Client: The target is the ENTH domain of human phosphatidylinositol-binding clathrin assembly protein.

Target sequence: QHSVTGSAVSKTVCKATTHEIMGPKKKHLDYLIQCTNEMNVNIPQLADSLFERTTNSSWVVVFKSLITTHHLMVYGNERFIQYLASRNTLFNLSNFLDKSGLQGYDMSTFIRRYSRYLNEKAVSYRQVAFDF

Starting minibinder: MKIKFKKDEFLKFFTSKDFLSDLKKSLKENGKDFSEEKIKKLSKKIAKEQKEFLLYENFTKEELINIFTFQILFFIN

In silico complex, binder last:
Amino acid sequence: QHSVTGSAVSKTVCKATTHEIMGPKKKHLDYLIQCTNEMNVNIPQLADSLFERTTNSSWVVVFKSLITTHHLMVYGNERFIQYLASRNTLFNLSNFLDKSGLQGYDMSTFIRRYSRYLNEKAVSYRQVAFDF
Amino acid sequence: MKIKFKKDEFLKFFTSKDFLSDLKKSLKENGKDFSEEKIKKLSKKIAKEQKEFLLYENFTKEELINIFTFQILFFIN
């Protein structure tokens, strides 16, 4: 394949954000980083795929999606964080709750705080570009 | 009680005897009985990788133990 398809990107996002309690694998993160560098890759579509994973009821899937998004904000092409910064809201997780076991409650609190941090990090990127 | 870090005390907290002992206990309760040396390396790695977030949010020690426990479980693959 000479170009990256939306289907391949979406599949890799799903592979990075499975229900398994293990971090997103480096190979999937590296693939997504490279996707952000491809001129023919639809950055809004990539971001939407990640946002879609955060609608999962499982804290594991949501947490892995936030980790993956954060990783792309740091190591991906600047186009990715520029796109995130252009949105009014990235994540709408202020009420996220996974009631499964004790770990679900604790990790739901973490997810709510982490998503707020990522939202504010995108806003701060815009402000830092102003202050340079 | 939420913990607020000074810049040059951040890494020392996550490699301190007290934090690593509680982390080891938490990992053992989750089925992982790692050596103290391995736990220290993993705690240091997580602290470095999550520094901006951990400084942004003020967590309790218990919350930090849970965060580090589950991040360590994520690194085992």
């Amino acid at each position: 394949q000479h170009s990256v398809t939306g289907s391949a990107v979406s599949k890799t996002v799903c592979k990075a954000t499975t229900h398994e309690i293990m971090g997103p694998k480096k190979k999937h993160l590296d693939y997504l980083i490279q996707c952000t560098n491809e001129m023919n890759v639809n950055i809004p579509q990539l971001a939407d795929s990640l946002f879609e994973r955060t609608t999962n009821s499982s804290w594991v899937v949501v947490f892995k999606s936030l980790i993956t998004t954060h990783h792309l904000m740091v190591y991906g092409n600047e186009r990715f964080i520029q796109y995130l910064a252009s949105r009014n809201t990235l994540f709408n997780l202020s009420n996220f709750l996974d009631k499964s076991g004790l770990q679900g409650y604790d990790m739901s609190t973490f997810i709510r705080r982490y998503s707020r941090y990522l939202n504010e990090k995108a806003v701060s990127y815009r402000q830092v570009a102003f202050d340079f | 009680m939420k913990i607020k870090f000074k810049k040059d005390e951040f890494l020392k907290f996550f490699t301190s005897k007290d934090f690593l002992s509680d982390l080891k206990k938490s990992l053992k309760e989750n089925g992982k009985d790692f050596s103290e040396e391995k736990i220290k390396k993993l705690s240091k790695k997580i602290a470095k990788e999550q520094k901006e977030f951990l400084l942004y949010e003020n967590f309790t020690k218990e919350e930090l133990i849970n965060i580090f426990t589950f991040q360590i479980l994520f690194f085992i693959n």

Consultant: All structures and outcomes here come from a predictive model, so real binding may differ.

Client: What does E29K, in the binder's second helix, do?

Consultant: The starting design has no reliable placement on the target, so E29 has no assignable partners. Predicted affinity is essentially unchanged. Reversing the charge leaves the placement uncertain, and the starting design remains the baseline.

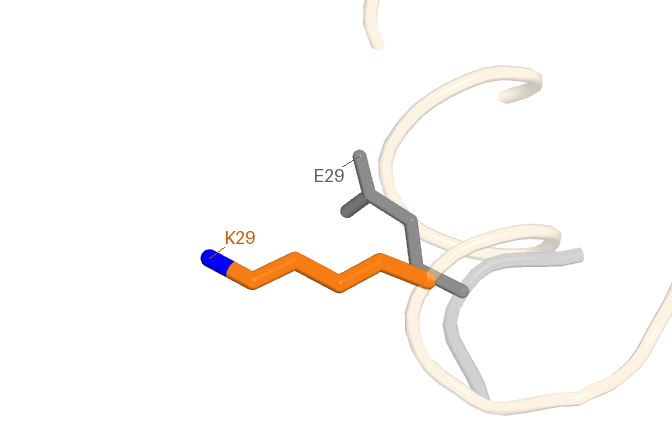
E29K, with the old side chain gray and the new one orange; target residues, blue in close-ups, are too distant to appear here. Only one of the repeated predictions is pictured each time, with dashes for its possible hydrogen bonds; the description keeps to bonds found in a majority of the models.

Client: And Q71F, in helix 4?

Consultant: Q71 likewise has no known partners. The substitution is predicted to improve binding and becomes the baseline. The binder now takes a defined position, with F71 against target F110. Pairing two aromatic rings plausibly supplies a hydrophobic anchor that polar glutamine cannot.

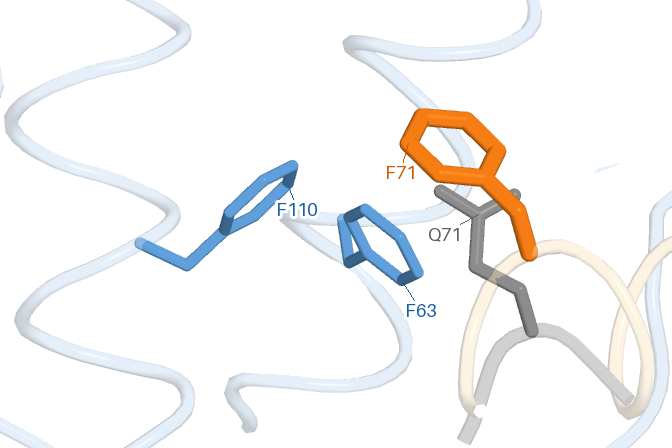
Q71F beside target F63 and F110.

Client: What about F53Q, in helix 3?

Consultant: F53 rests against target F110, Y114 and Y117. Predicted affinity stays about level, and the baseline stands. The variant's placement becomes uncertain, so contacts cannot explain why losing the ring costs so little.

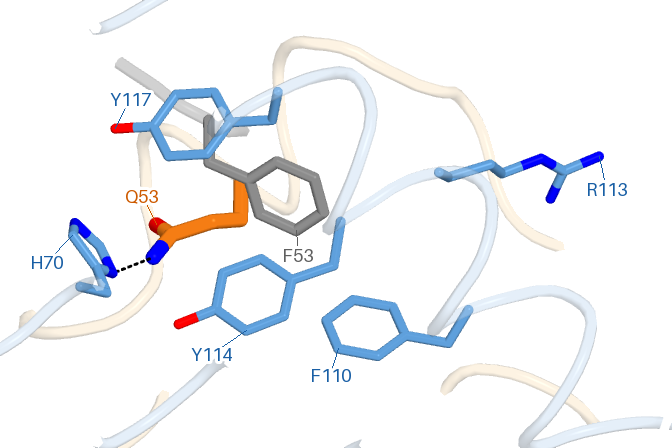
F53Q near target F110, Y114 and Y117.

Client: How does Q50I/F74Q fare?

Consultant: Q50, in helix 3, grazes target H70 and Y114. F74, in helix 4, lies among target I21, M22, G23, W59, F63 and K64, with a hydrogen bond between its backbone and that of G23. Predicted affinity is lower. No dependable binding geometry remains, and either substitution could be responsible.

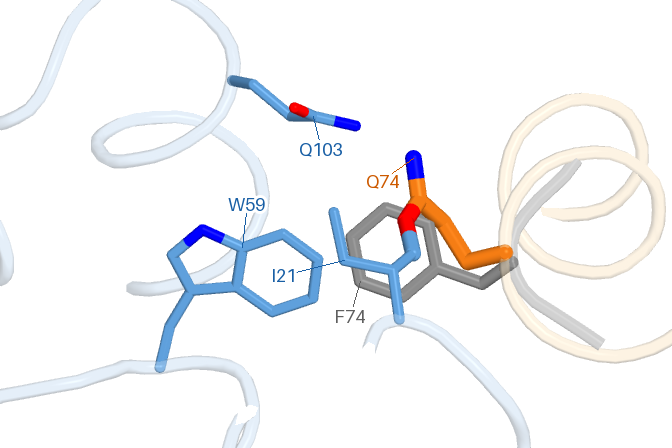
F74Q near target I21, W59 and Q103, with the old binder overlaid on the new pose.

Client: What happens with F59L, in the loop between helices 3 and 4?

Consultant: F59 leans on target R113. The calculation has no real preference, so phenylalanine stays. Leucine keeps that contact, suggesting a ring is unnecessary for it. Hydrogen bonds appear from binder N30 to target Q103 and from binder Q50 to target H70 and Y114, without evident benefit.

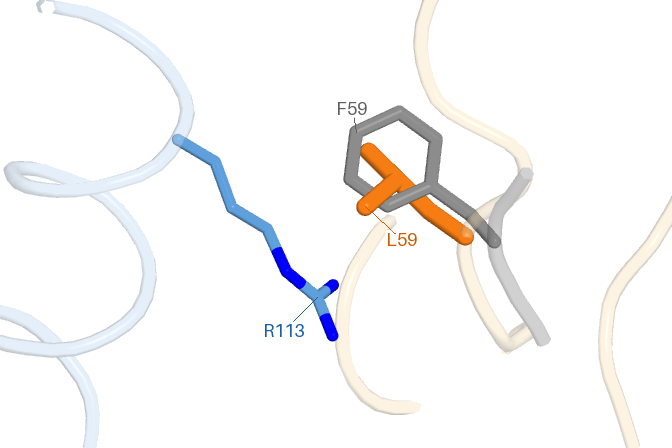
F59L beside target R113.

Client: And Q50N/F53I/N58D?

Consultant: Q50 brushes target H70 and Y114, F53 meets the target's aromatic patch of F110, Y114 and Y117, and loop residue N58 just reaches target R113. This variant is disfavored by the calculation. It cannot be placed reliably; reshaping two neighbors on helix 3 may spoil the fit, but no substitution is isolated.

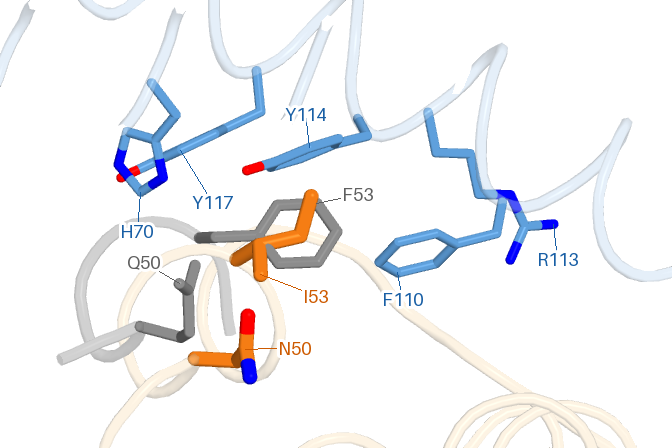
Q50N/F53I near target H70, F110, Y114 and Y117.

Client: What does E52L/F74L do?

Consultant: E52, in helix 3, contacts and hydrogen-bonds to target Y117 and forms a salt bridge with target K121. F74 sits between the target's I21–G23 loop and the helix bearing W59 and F63. Predicted affinity decreases, and the binding mode becomes unclear. Leucine cannot make glutamate's polar interactions, though the smaller side chain at 74 may also matter.

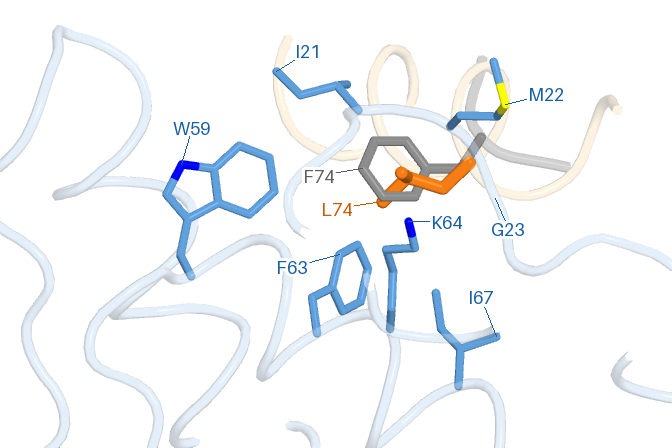
F74L among target I21, M22, W59 and F63.

Client: How about I46V/F74Q?

Consultant: I46, in helix 3, makes no lasting target contact, while F74 occupies the site just described. Predicted affinity hardly moves, and the baseline is kept. Q74 retains the backbone bond to target G23 and still meets target W59 and F63. The ring thus seems dispensable, which casts suspicion on Q50I in the earlier pairing.

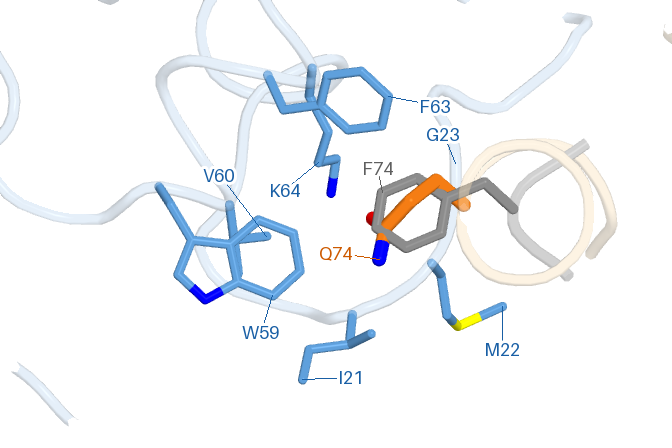
F74Q near target G23, W59 and F63.

Client: And E57S, in the loop after helix 3?

Consultant: E57 forms salt bridges with target R113 and R116. The substitution is predicted to be roughly neutral and is not kept. Serine finds no steady partner, while contacts elsewhere shift. Those bridges may contribute little overall, as is common when water competes for charged groups.

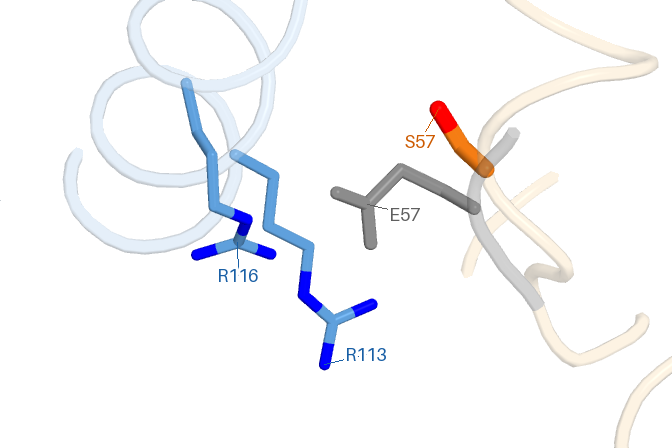
E57S beside target R113 and R116.

Client: What about Q50L/E57S/F74N?

Consultant: The original residues respectively skim target H70 and Y114, pair with target R113 and R116, and nestle by target W59 and F63. The combination is predicted to impair binding and leaves no trustworthy placement. Since E57S alone is tolerated, the other substitutions are likelier causes. Replacing Q50 again accompanies a loss, though never by itself.

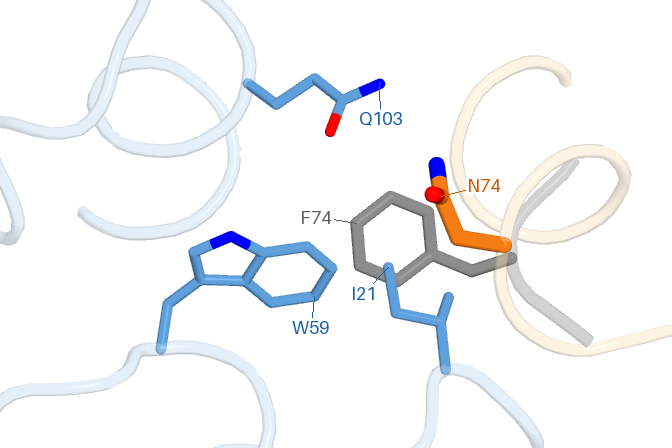
F74N near target I21, W59 and Q103, with the old binder overlaid on the new pose.

Client: What does F53L do alone?

Consultant: F53 lies against target F110, Y114 and Y117. Predicted affinity is probably lower, and the binder's position is unresolved. Leucine may fit this patch poorly, but the neutral result with glutamine argues against a simple need for an aromatic or hydrophobic residue.

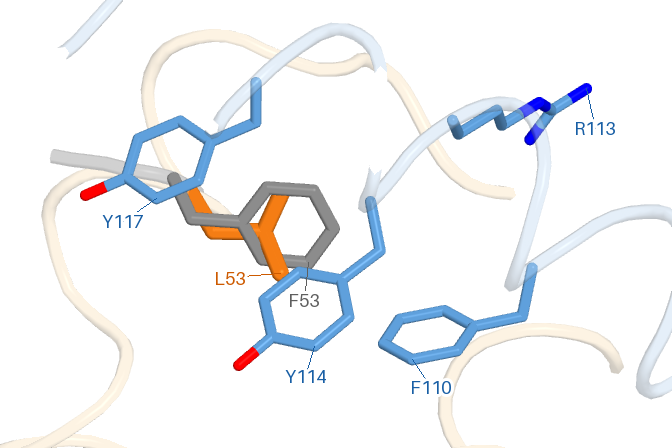
F53L near target F110, R113, Y114 and Y117.

Client: And I67M, in the binder's helix 4?

Consultant: Binder I67 touches target F110. Predicted affinity is much the same, so isoleucine stays. Methionine keeps the contact, while binder N66 and F70 replace F53 and F71 against that ring. The packing appears to be redistributed without net gain.

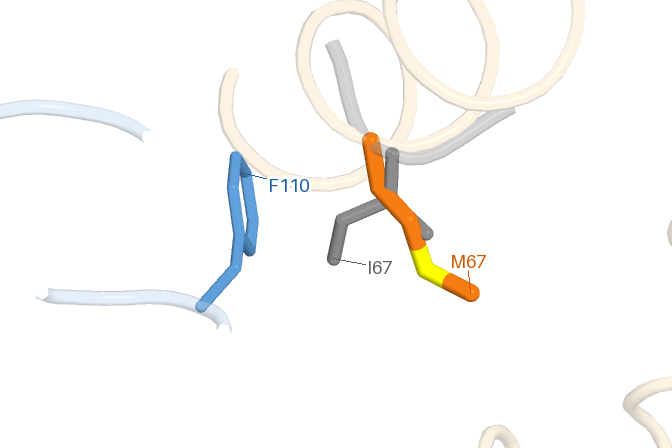
Binder I67M beside target F110.

Client: How does N30F/Y56R fare?

Consultant: N30, in helix 2, lightly touches target Q103, and Y56, in helix 3, rests on target Y117 and E120. Predicted affinity increases, making this the baseline. F30 still only grazes its partner. R56 keeps both contacts and adds a salt bridge to target E120, despite the positive target R116 nearby. Binder Q50 also hydrogen-bonds to target Y114, and binder F71 reaches target I67. The new charge pair is a plausible cause, though the substitutions are not separated.

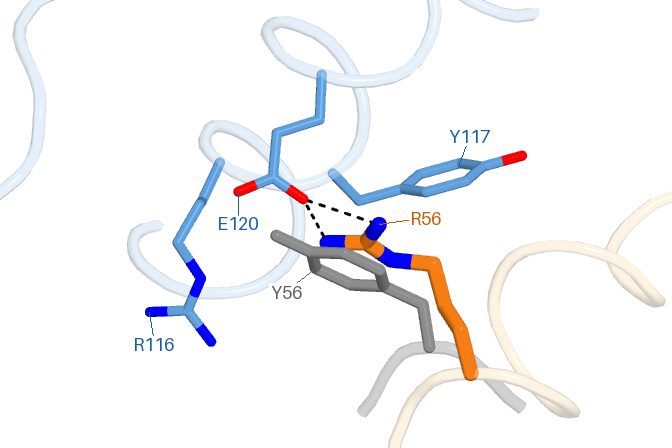
Y56R near target R116, Y117 and E120.

Client: What about N58P/E62R?

Consultant: N58 now hydrogen-bonds through its backbone to target R113, and E62, in helix 4, has no steady target partner. Predicted affinity is far higher, and both substitutions are carried forward. P58 preserves the backbone bond, R62 forms a salt bridge with target D106, and binder E63 and N66 meet target D106 and Q103, respectively. Proline may stiffen the loop while arginine complements an acidic spot; either or both could account for the gain.

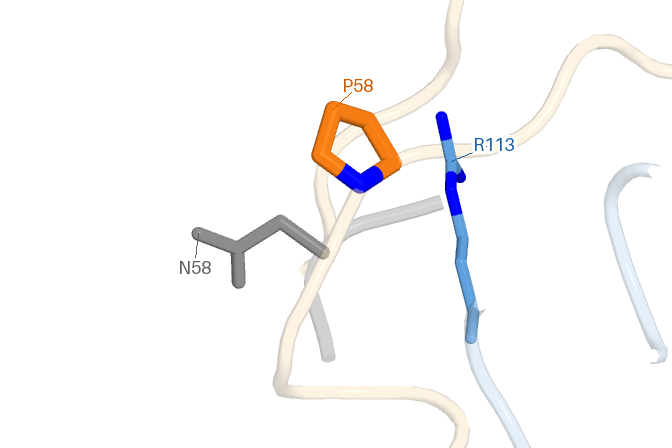
N58P beside target R113.

Client: And F30E/F53P/F59Y?

Consultant: In this baseline, F30 contacts target I21, F53 covers target F110, R113, Y114 and Y117, and F59 rests on target R113. The variant is slightly favored by the calculation and becomes the baseline. E30 hydrogen-bonds to target Q103, P53 stays against both target tyrosines, and Y59 spans target F110 and R113. Binder Q50 loses target Y114, and binder E52 loses its bridge to target K121. Y59 may compensate for the smaller proline, but individual contributions are unknown.

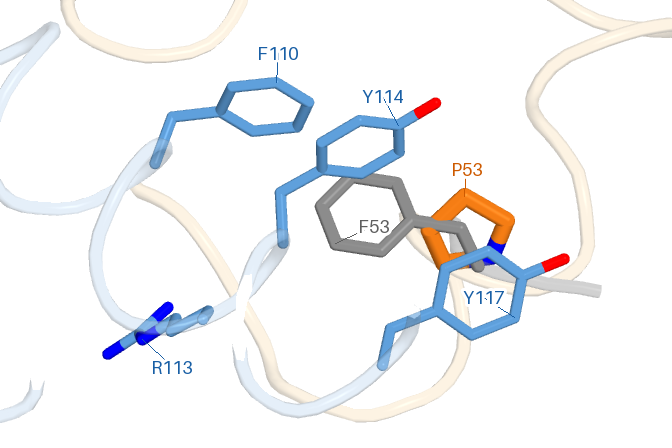
F53P near target F110, R113, Y114 and Y117.

Client: What does L73F/F74I do in helix 4?

Consultant: L73 skirts the target's I21–G23 loop, while F74 contacts that loop and target W59, F63, K64 and I67. Predicted affinity is about equal, so neither substitution is kept. F73 leans on target I21 and makes a backbone bond with target G23; I74 meets target G23, P24, F63 and I67. This region seems to accept different packing arrangements.

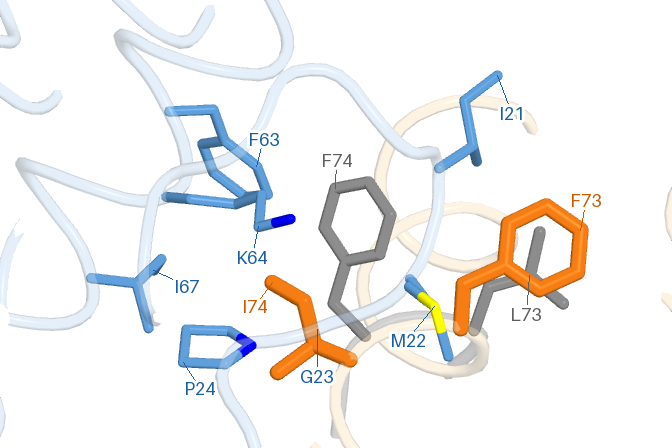
L73F/F74I near target I21, G23, P24, F63 and I67.

Client: How about E57W/R62W/F70I?

Consultant: E57 pairs with target R113 and R116. R62 pairs with target D106 and touches target L102. F70, in helix 4, sits among target I21, W59, Q103 and M107. Predicted affinity decreases sharply, with no credible placement left. Bulky tryptophans cannot form those salt bridges, and isoleucine may underfill the ring's site, but the blame cannot be apportioned.

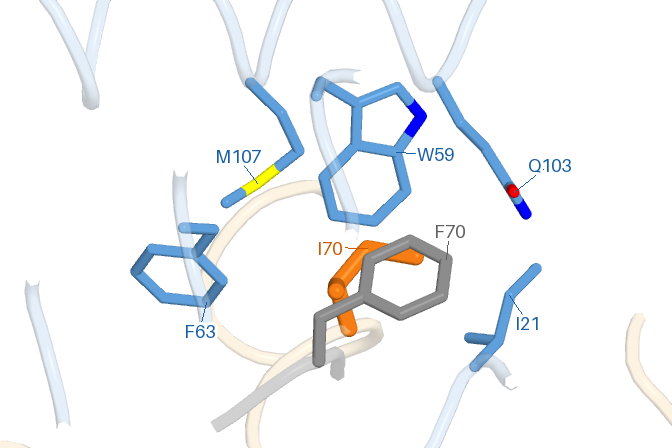
F70I among target I21, W59, F63, Q103 and M107.

Client: And E30K/R62E?

Consultant: E30 hydrogen-bonds to target Q103, and R62 engages target L102 and D106. This pair is strongly disfavored by the calculation. K30 keeps the hydrogen bond, whereas E62 puts a negative charge beside target D106, and binder N66 loses contact with that aspartate. Repulsion is the likely cause, consistent with the earlier gain involving E62R, although K30 may contribute.

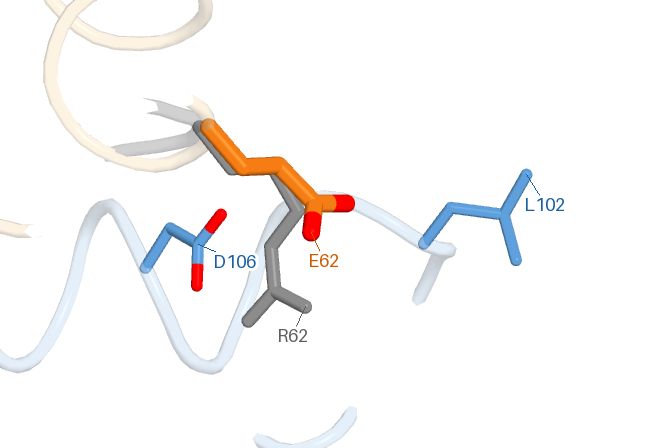
R62E beside target L102 and D106.

Client: What happens with K41E/F74Q?

Consultant: K41, in helix 3, has no persistent target contact, while F74 touches the target's I21–G23 loop, W59, F63, K64 and I67. The variant is predicted to improve binding slightly and becomes the baseline. E41 also lacks a steady partner, and Q74 keeps only target I67. Elsewhere, binder K32 meets target M22, binder F70 reaches target F63, and binder Q50 regains its hydrogen bond to target Y114. A small repositioning may offset the lost packing, but the contacts give no clear explanation.

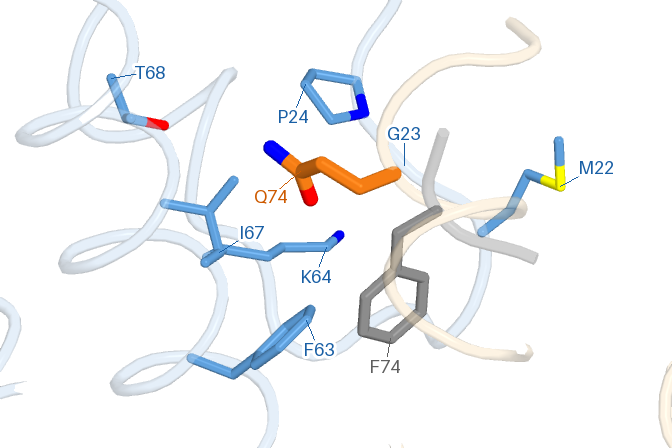
F74Q near target G23, F63, K64 and I67.

Client: Which design comes out best overall?

Consultant: That latest baseline, whose predicted affinity is far higher than the starting design's. It carries N30E/K41E/F53P/Y56R/N58P/F59Y/E62R/Q71F/F74Q.

Final sequence: MKIKFKKDEFLKFFTSKDFLSDLKKSLKEEGKDFSEEKIKELSKKIAKEQKEPLLREPYTKRELINIFTFFILQFIN

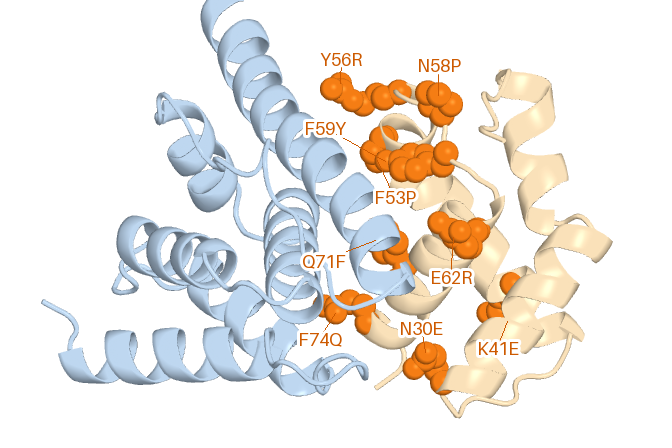
The final complex, with the target pale blue, the binder pale orange and side chains that differ from the start as orange spheres.

Client: So what does this target want from a binder?

Consultant: The predictions favor a hydrophobic face on helix 4. An aromatic residue at binder position 71 has the clearest support, from a single substitution; in the final model it meets target F63, I67, F110 and Y114. Binder I67, F70 and F75 extend that face, although their individual importance is less certain.

Around it, the calculation favors complementary charges: arginine at 62 facing target D106 and, more tentatively, arginine at 56 facing target E120. The preferred design also has Q50 and E52 hydrogen-bonding to target Y114 and Y117, and a loop with P58 and Y59 against target R113. Support for these comes from combined substitutions.

Binder position 74 accepts glutamine or isoleucine in some combinations, and position 53 needs no ring, though leucine there is probably unfavorable. The predictions argue against an acidic residue at 62 and against replacing E57, R62 and F70 together. They also suggest keeping Q50, since every variant that changes it has lower predicted affinity.